User: The target is an RNA-directed DNA polymerase from Pseudomonadota.

Target sequence: MKAPPLLVSYSSIDDYLSAISPEDREQYEKQIRSLVCKGLPPVVSSQCLANLFGYTNTFVHSMASKNWKYYRGFSIRKGKKKRYIQAPKVALKVIQKWLGFHLAKSINYNDFVYGFVEGKSAIDAAACHTNATWVYSVDIKDFFPSTSKETLISNLESLGYSRKASALIASLCCYEDYLAQGSPSSPVLSNLVMRDIDLELYKISMIHGVRLTRYADDIVFSGQSEFPESLKREVKSLFVDTCWSLSEQKEYFAQIPKRLKVHGLLVHQNSPRLTKGYRNKIRAFRHLLEAHKVHEKDIKRLTGHIKYAESVDRHKN

Starting minibinder: DDDKVTVTFTEDDDGNVEYVMRNSDGETLIVVDDSDNDEEVELFLDLFFKAAREGKLVIKKGIN

This is the structural model for those sequences.
Amino acid sequence: MKAPPLLVSYSSIDDYLSAISPEDREQYEKQIRSLVCKGLPPVVSSQCLANLFGYTNTFVHSMASKNWKYYRGFSIRKGKKKRYIQAPKVALKVIQKWLGFHLAKSINYNDFVYGFVEGKSAIDAAACHTNATWVYSVDIKDFFPSTSKETLISNLESLGYSRKASALIASLCCYEDYLAQGSPSSPVLSNLVMRDIDLELYKISMIHGVRLTRYADDIVFSGQSEFPESLKREVKSLFVDTCWSLSEQKEYFAQIPKRLKVHGLLVHQNSPRLTKGYRNKIRAFRHLLEAHKVHEKDIKRLTGHIKYAESVDRHKN
Amino acid sequence: DDDKVTVTFTEDDDGNVEYVMRNSDGETLIVVDDSDNDEEVELFLDLFFKAAREGKLVIKKGIN
């Protein structure tokens, strides 16, 4: 999908500025021009944002202050857990998708960030850890629902948004006080707010001479030398006094001769590889599909597994 | 204009919204509201931003 236009239906900054009131133009013109020059969504006030999308100021205000009215809530089962999803209704989703696309283009990601980055995959992240003799990984518990509105506001200000505009963006992209689990903007915003942690993770990786990747809430270190004993403590300490906590249940450490897994892929060899059990599942799925023994509701899911396995095999270069 | 695509937004008293996309002849191309499934909403978003990229998009509030 191609990026939405930064000015939505306006062909230029001047066209947009002519469409807002003289009072708003006098107050916000410099901010709008500065943001657009950076390729950033020109959010300066609820009224100016309303003008950009053909909404009323009252409607934008309502979406920011009464956001429960503009989401559909439901749960899905993932394994033994329920995951609660808050999916935006159409009017809010238009804004969130526009924000997400343009913020993603304007953020400089560290090379080791693979999750929610265009053209990068979990398989690519796993490939960074090949020929490892040990793997250490941590997972941020409840990543989006733990990512606070206030943390988001601070990070948006660092991009050049006013406090007022940052609060507006955060209110439009959060369900209550946290990133919405079903919003198209949450992936990009999570990467934005992780930038300071990512810098500290990088420093730790450089001090110890170890490899680092982050895929969304999953942070992976690996090496070919002795495991640094202080690494676990140093990584955990980065999250003290933040809005995030690490999952003790998903903390993972392994070293040879044990199998080493990153994102479910084996990494002790020169390329990421499927486990034997998963390969056996794929063989069974292919057989069932060929024999027309798959319930219609499951065809997409099984086909997705097969396509994923094919993608892993193609990465063997 | 003969190649314009007009999107009209309306909101009811409960905050439910409807978008209607029409060609220059007034023919309805797509309608989406808050009850539509994710696939219909994504199709609308694709068409909406495609029209915007092509310089064809006109957005009107539904009371006009």

Reply: Every structure and binding outcome here is a computed prediction, not a measurement.

User: How would you describe the impact of the binder mutation Ala52Val on binding?

Reply: Strongly negative, by prediction. Ala52, in the binder's helix, rests against target Pro5. The valine variant has no reliable modelled pose, so contacts cannot explain the loss, though a branched side chain may fit poorly here. The starting design remains the baseline.

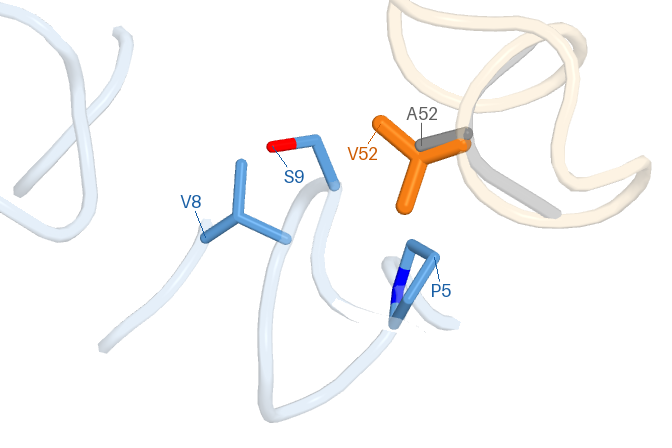
Ala52Val is overlaid on the earlier pose, with the old side chain gray, the new one orange, and target Pro5, Val8 and Ser9 blue. The close-ups each come from a single predicted structure, whose polar contacts are dashed; only those that persist from model to model count as bonds in the text.

User: Does binding survive Tyr19Phe, Asp33Asn and Asp46Glu intact?

Reply: Yes, and it is predicted to improve. On the binder's second strand, Phe19 trades tyrosine's hydrogen bond to target Tyr55 for packing against it, and still meets target Val90 and Ala91. Binder loop residue 33 only grazes target Val90 in either form, and helix residue 46 makes no lasting contact. A plain aromatic ring may suit this largely nonpolar patch, but no single mutation can take the credit. All three enter the baseline.

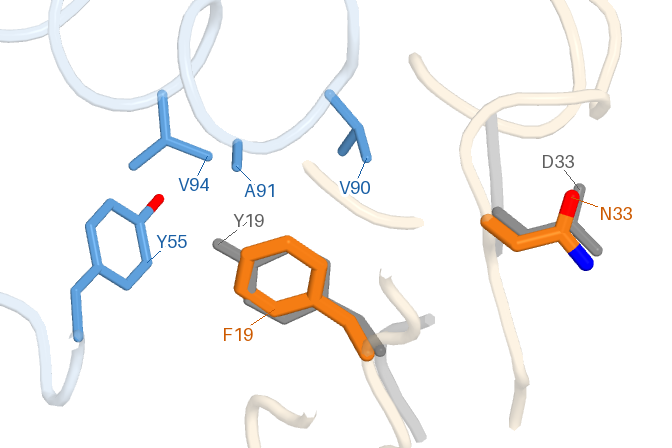
Tyr19Phe and Asp33Asn appear with target Tyr55, Val90, Ala91 and Val94.

User: Is the Arg53Glu variant an improvement over the baseline?

Reply: No, it's a large predicted step backward. Arg53, on the binder's helix, brushes target Pro5, while glutamate lightly touches target Lys2, Ala3 and Pro5. Such faint contacts don't explain the loss, although the charge reversal may matter.

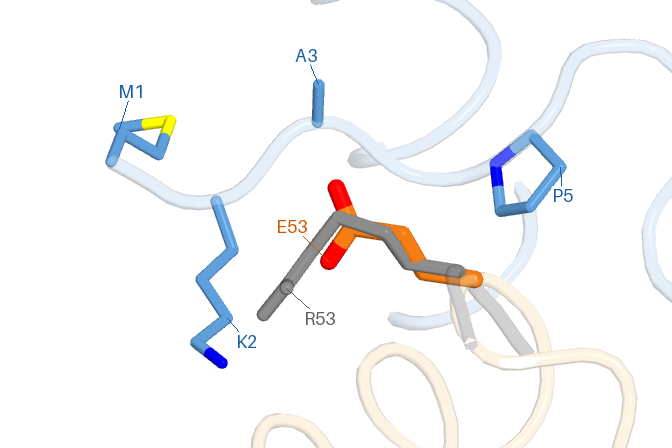
Arg53Glu is shown beside target Met1, Lys2, Ala3 and Pro5.

User: Does Ala52Ile help or hurt?

Reply: It hurts predicted binding. Isoleucine keeps alanine's contact with target Pro5 and reaches target Val8, while binder Glu11 gains a hydrogen bond to target Tyr70. However, binder Leu57 loses target Ser9, and binder Ile59 loses target Phe53. Since valine also fares badly, a small residue probably lets the helix and the fourth strand settle better against the target. Ala52 stays.

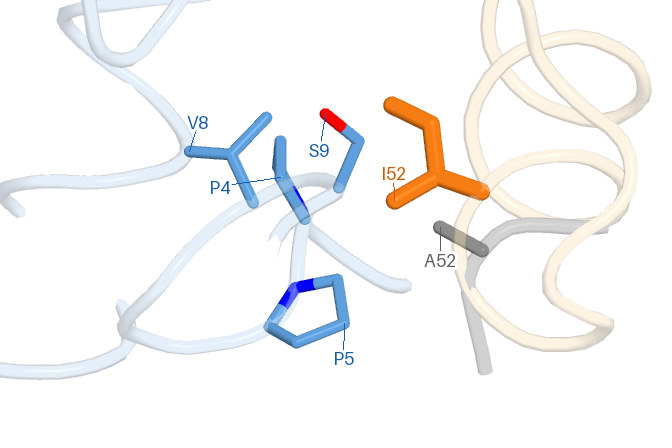
Ala52Ile is drawn with target Pro4, Pro5, Val8 and Ser9.

User: Classify the effect of Phe19Leu, Phe44Thr and Phe49Met on binding as increased, decreased, or unchanged.

Reply: Decreased sharply, in the prediction. In the baseline, binder Phe19 lies against target Tyr55, Val90 and Ala91. From the binder's helix, Phe44 meets target Val90, and Phe49 meets target Lys2, Ala3, Pro4 and Lys97. The variant cannot be placed with confidence. Removing three rings plausibly strips away much nonpolar packing, but their separate roles are unresolved.

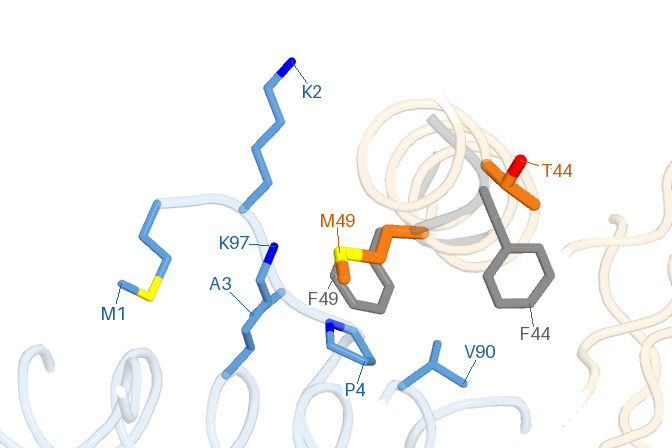
Phe49Met and Phe44Thr appear with target residues including Pro4, Val90 and Lys97.

User: What is the impact of Val32Asp on binding?

Reply: Positive, the prediction suggests. Residue 32, on the binder's third strand, only skims target Val90 as either valine or aspartate. The gain appears next door, where binder Asn33 forms a backbone-to-backbone hydrogen bond with target Val90, and its side chain bonds to the backbone of target Val90 and Ala91. Aspartate may favor a loop shape that presents this amide to the target. Asp32 joins the baseline.

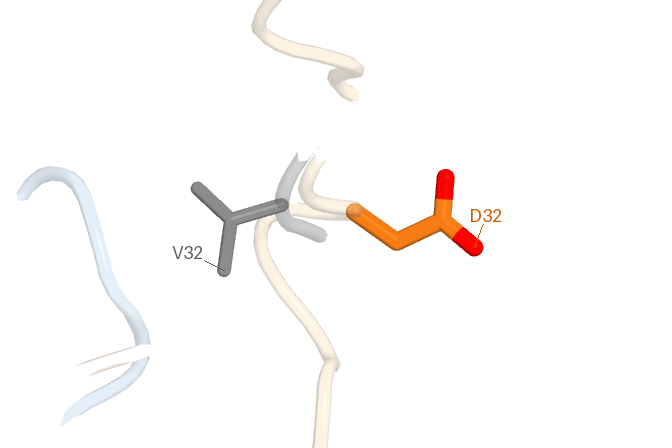
Val32Asp is shown with the old binder overlaid on the new pose and no target residue near enough to draw.

User: Does binding survive Glu11Asp, Ser35Arg and Phe49Ile intact?

Reply: No, it is expected to weaken greatly. On the binder's first strand, the shorter Asp11 still touches target Phe59 but loses the hydrogen bond to target Thr56. Binder loop residue 35 grazes target Arg72 either way. Binder Ile49 keeps target Pro4 but exchanges Val94 for Lys2 and Ala3.

Elsewhere, new contacts form with target Lys69, Lys89 and Val90, yet binder Phe19 loses target Ala91, and binder Asn33 loses its bonds to target Val90. These losses may outweigh the gains, though no one mutation can be blamed.

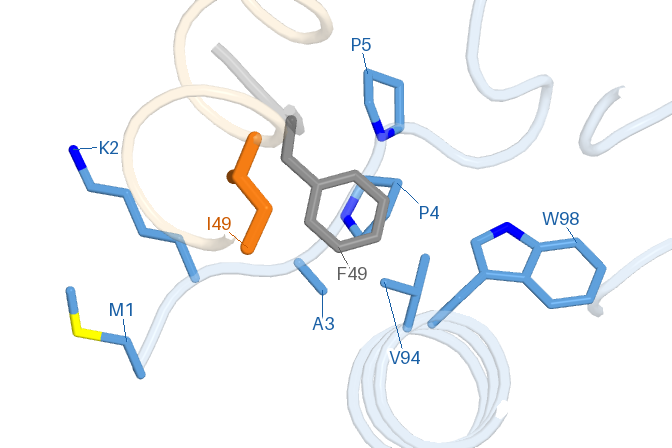
Phe49Ile is drawn with target residues including Lys2, Ala3, Pro4 and Val94.

User: Is the Leu45Phe variant an improvement over the baseline?

Reply: No, it's modelled as a big step backward. Leu45, on the binder's helix, fits against target Lys93, Val94 and Lys97, whereas phenylalanine meets target Val90 and Val94. Binder Phe49 also loses target Val94, and binder Arg53 loses both its packing with target Pro5 and its hydrogen bond to the backbone of target Lys2. The ring is probably too bulky to let the helix sit as before.

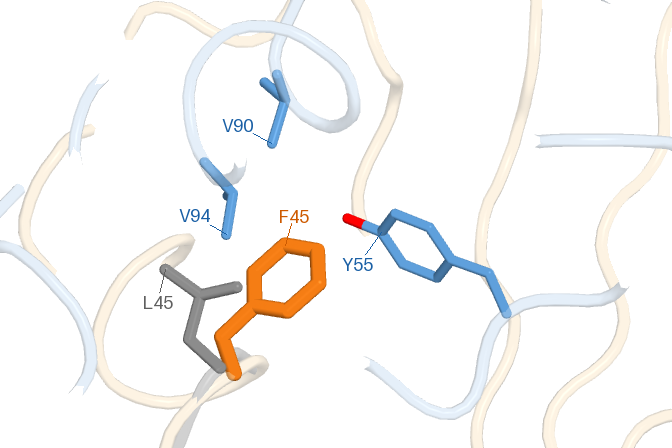
Leu45Phe appears with target Tyr55, Val90 and Val94, with the old binder overlaid on the new pose.

User: Does Phe19Met help or hurt?

Reply: It hurts predicted binding badly. Methionine retains target Val90 and Ala91 but loses target Tyr55. Binder Asn33 now touches target Lys89 and gives up its hydrogen bonds to target Val90 and Ala91. This suggests that the rigid ring provides aromatic packing and helps position the nearby loop, which a flexible chain does less well.

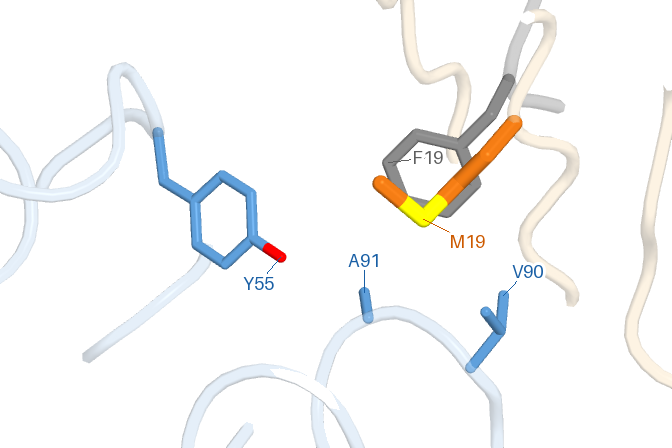
Phe19Met is shown beside target Tyr55, Val90 and Ala91.

User: With Val17Glu, Asn33Leu and Val41Asn, is binding increased, decreased, or unchanged?

Reply: Decreased, by a wide computed margin. Residue 17, on the binder's second strand, keeps its contact with target Phe59. Binder Leu33 lies against target Phe59 and Ala91 but makes none of asparagine's hydrogen bonds. On the binder's helix, Asn41 only brushes target Val90, where valine packs, while Phe49 gains target Met1 and Arg53 loses target Pro5. Lost hydrogen bonds and poorer nonpolar packing could both contribute.

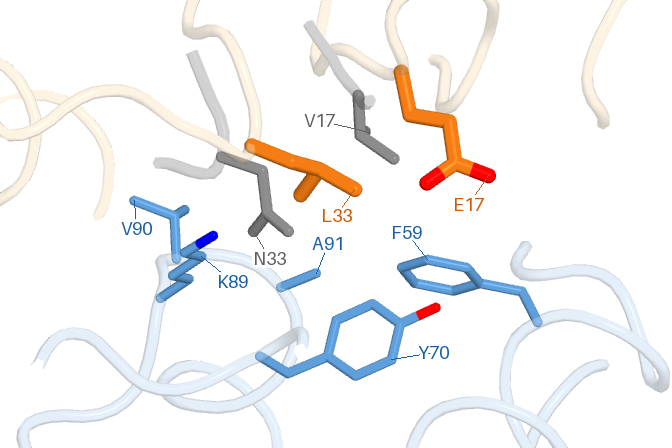
Asn33Leu and Val17Glu appear with target Phe59, Tyr70, Lys89, Val90 and Ala91.

User: How would you describe the impact of Asn33Ile, Asp34Glu and Asp36Trp?

Reply: Very negative, according to the prediction. All three sit in one binder loop. Ile33 loses the bonds to target Val90 and Ala91, Trp36 loses aspartate's contact with target Arg72, and neither finds a steady partner. Glu34 preserves the salt bridge to target Lys89, so the other two mutations are the likelier causes.

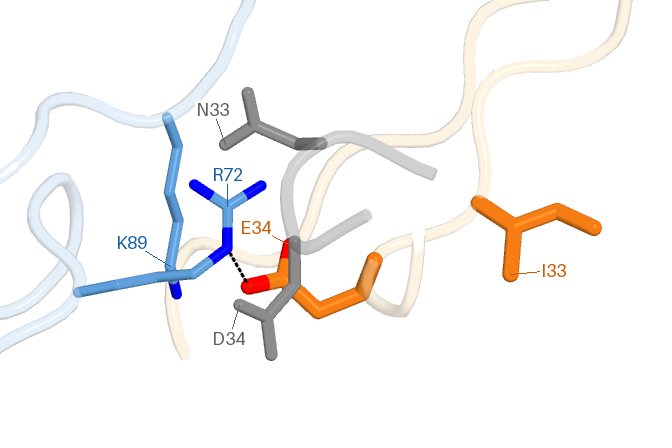
Asn33Ile and Asp34Glu are drawn with target Arg72 and Lys89, with the old binder overlaid on the new pose.

User: Does binding survive Asn33Trp, Glu42Tyr and Lys61Trp intact?

Reply: No, predicted binding weakens severely. Binder Trp33 trades the hydrogen bonds for packing against target Lys69, Tyr70 and Lys89. On the binder's helix, Tyr42 gives up salt bridges to target Lys93 and Lys97 and meets target Met1, as do binder Leu45, Glu46 and Phe49. Binder loop residue 61 goes from grazing target Thr56 to covering Gly54, Tyr55 and Thr56. Binder Asp34 also loses its salt bridge to target Lys89. The added packing apparently cannot replace these polar pairings.

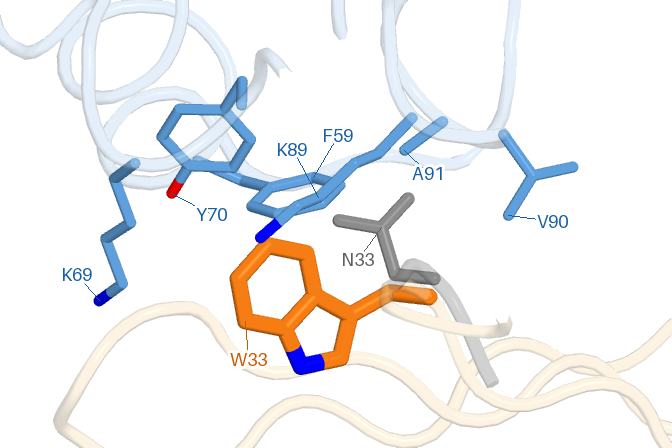
Asn33Trp is shown with target residues including Lys69, Tyr70, Lys89 and Val90.

User: Is the Val17Lys variant an improvement over the baseline?

Reply: Yes, a large predicted improvement. Like valine, lysine rests against target Phe59, plausibly through its long hydrocarbon stem. Binder Phe9 gains target Ala91, and the binder's terminal Asn64 gains packing with target Tyr55 and a hydrogen bond to the backbone of target Gly54. The lysine's own contact doesn't explain the gain, which may come from a subtle shift in how the binder sits. Lys17 is carried forward.

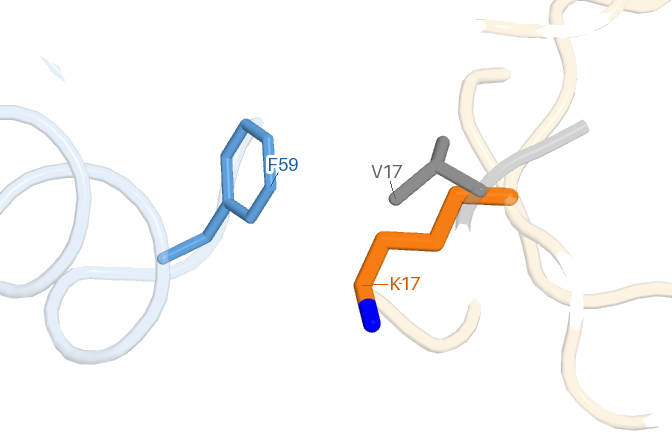
Val17Lys appears beside target Phe59.

User: Does Asn64Gln help or hurt?

Reply: Neither, as predicted binding is about the same. At the binder's tail, both amides bond to the backbone of target Gly54 and Thr56 and lie against target Tyr55. Glutamine swaps a hydrogen bond to the side chain of target Thr56 for packing, apparently an even trade. The baseline keeps Asn64.

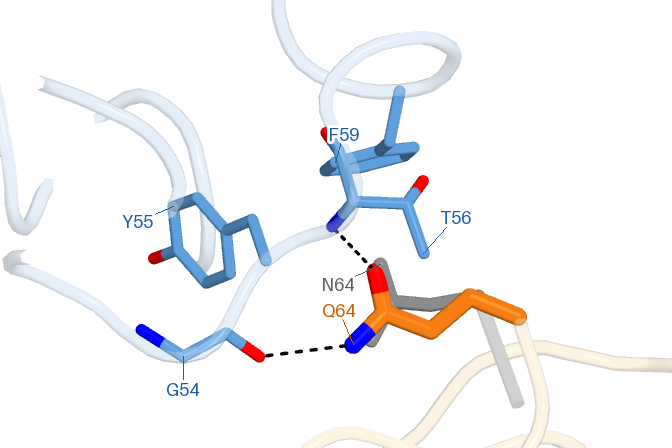
Asn64Gln is drawn with target Gly54, Tyr55, Thr56 and Phe59.

User: Which design is best overall?

Reply: The one carrying Val17Lys, Tyr19Phe, Val32Asp, Asp33Asn and Asp46Glu. It is predicted to bind far better than the start, with a confidently modelled interface.

Final sequence: DDDKVTVTFTEDDDGNKEFVMRNSDGETLIVDNDSDNDEEVELFLELFFKAAREGKLVIKKGIN

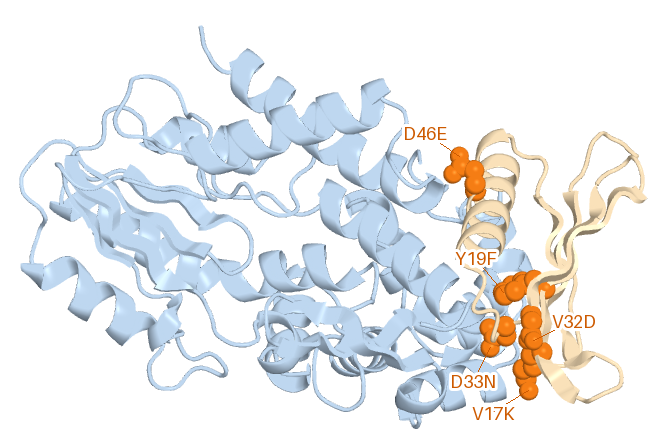
The final complex shows the target in pale blue and the binder in pale orange, with side chains that differ from the start as orange spheres.

User: What does this target want from a binder?

Reply: The predictions favor nonpolar packing around target Tyr55, Phe59, Val90, Ala91 and Val94, supplied by binder Phe9, Phe19, Val41, Phe44, Leu45 and Phe48. Binder Phe49, a small Ala52, Arg53, Leu57 and Ile59 cover the target's N-terminal stretch.

They also favor specific polar partners: binder Asn33 for the backbone of target Val90 and Ala91, acids at binder 34 and 42 for target Lys89, Lys93 and Lys97, and an amide at binder 64 for target Gly54 and Thr56. Binder Lys17 and Asp32 are preferred over valine, seemingly for indirect reasons.

In the binder, the predictions disfavor branched residues at 52, phenylalanine at 45, glutamate at 53 and loss of the ring at 19. Hydrophobic replacements for Asn33 also fare poorly, although each comes with other mutations.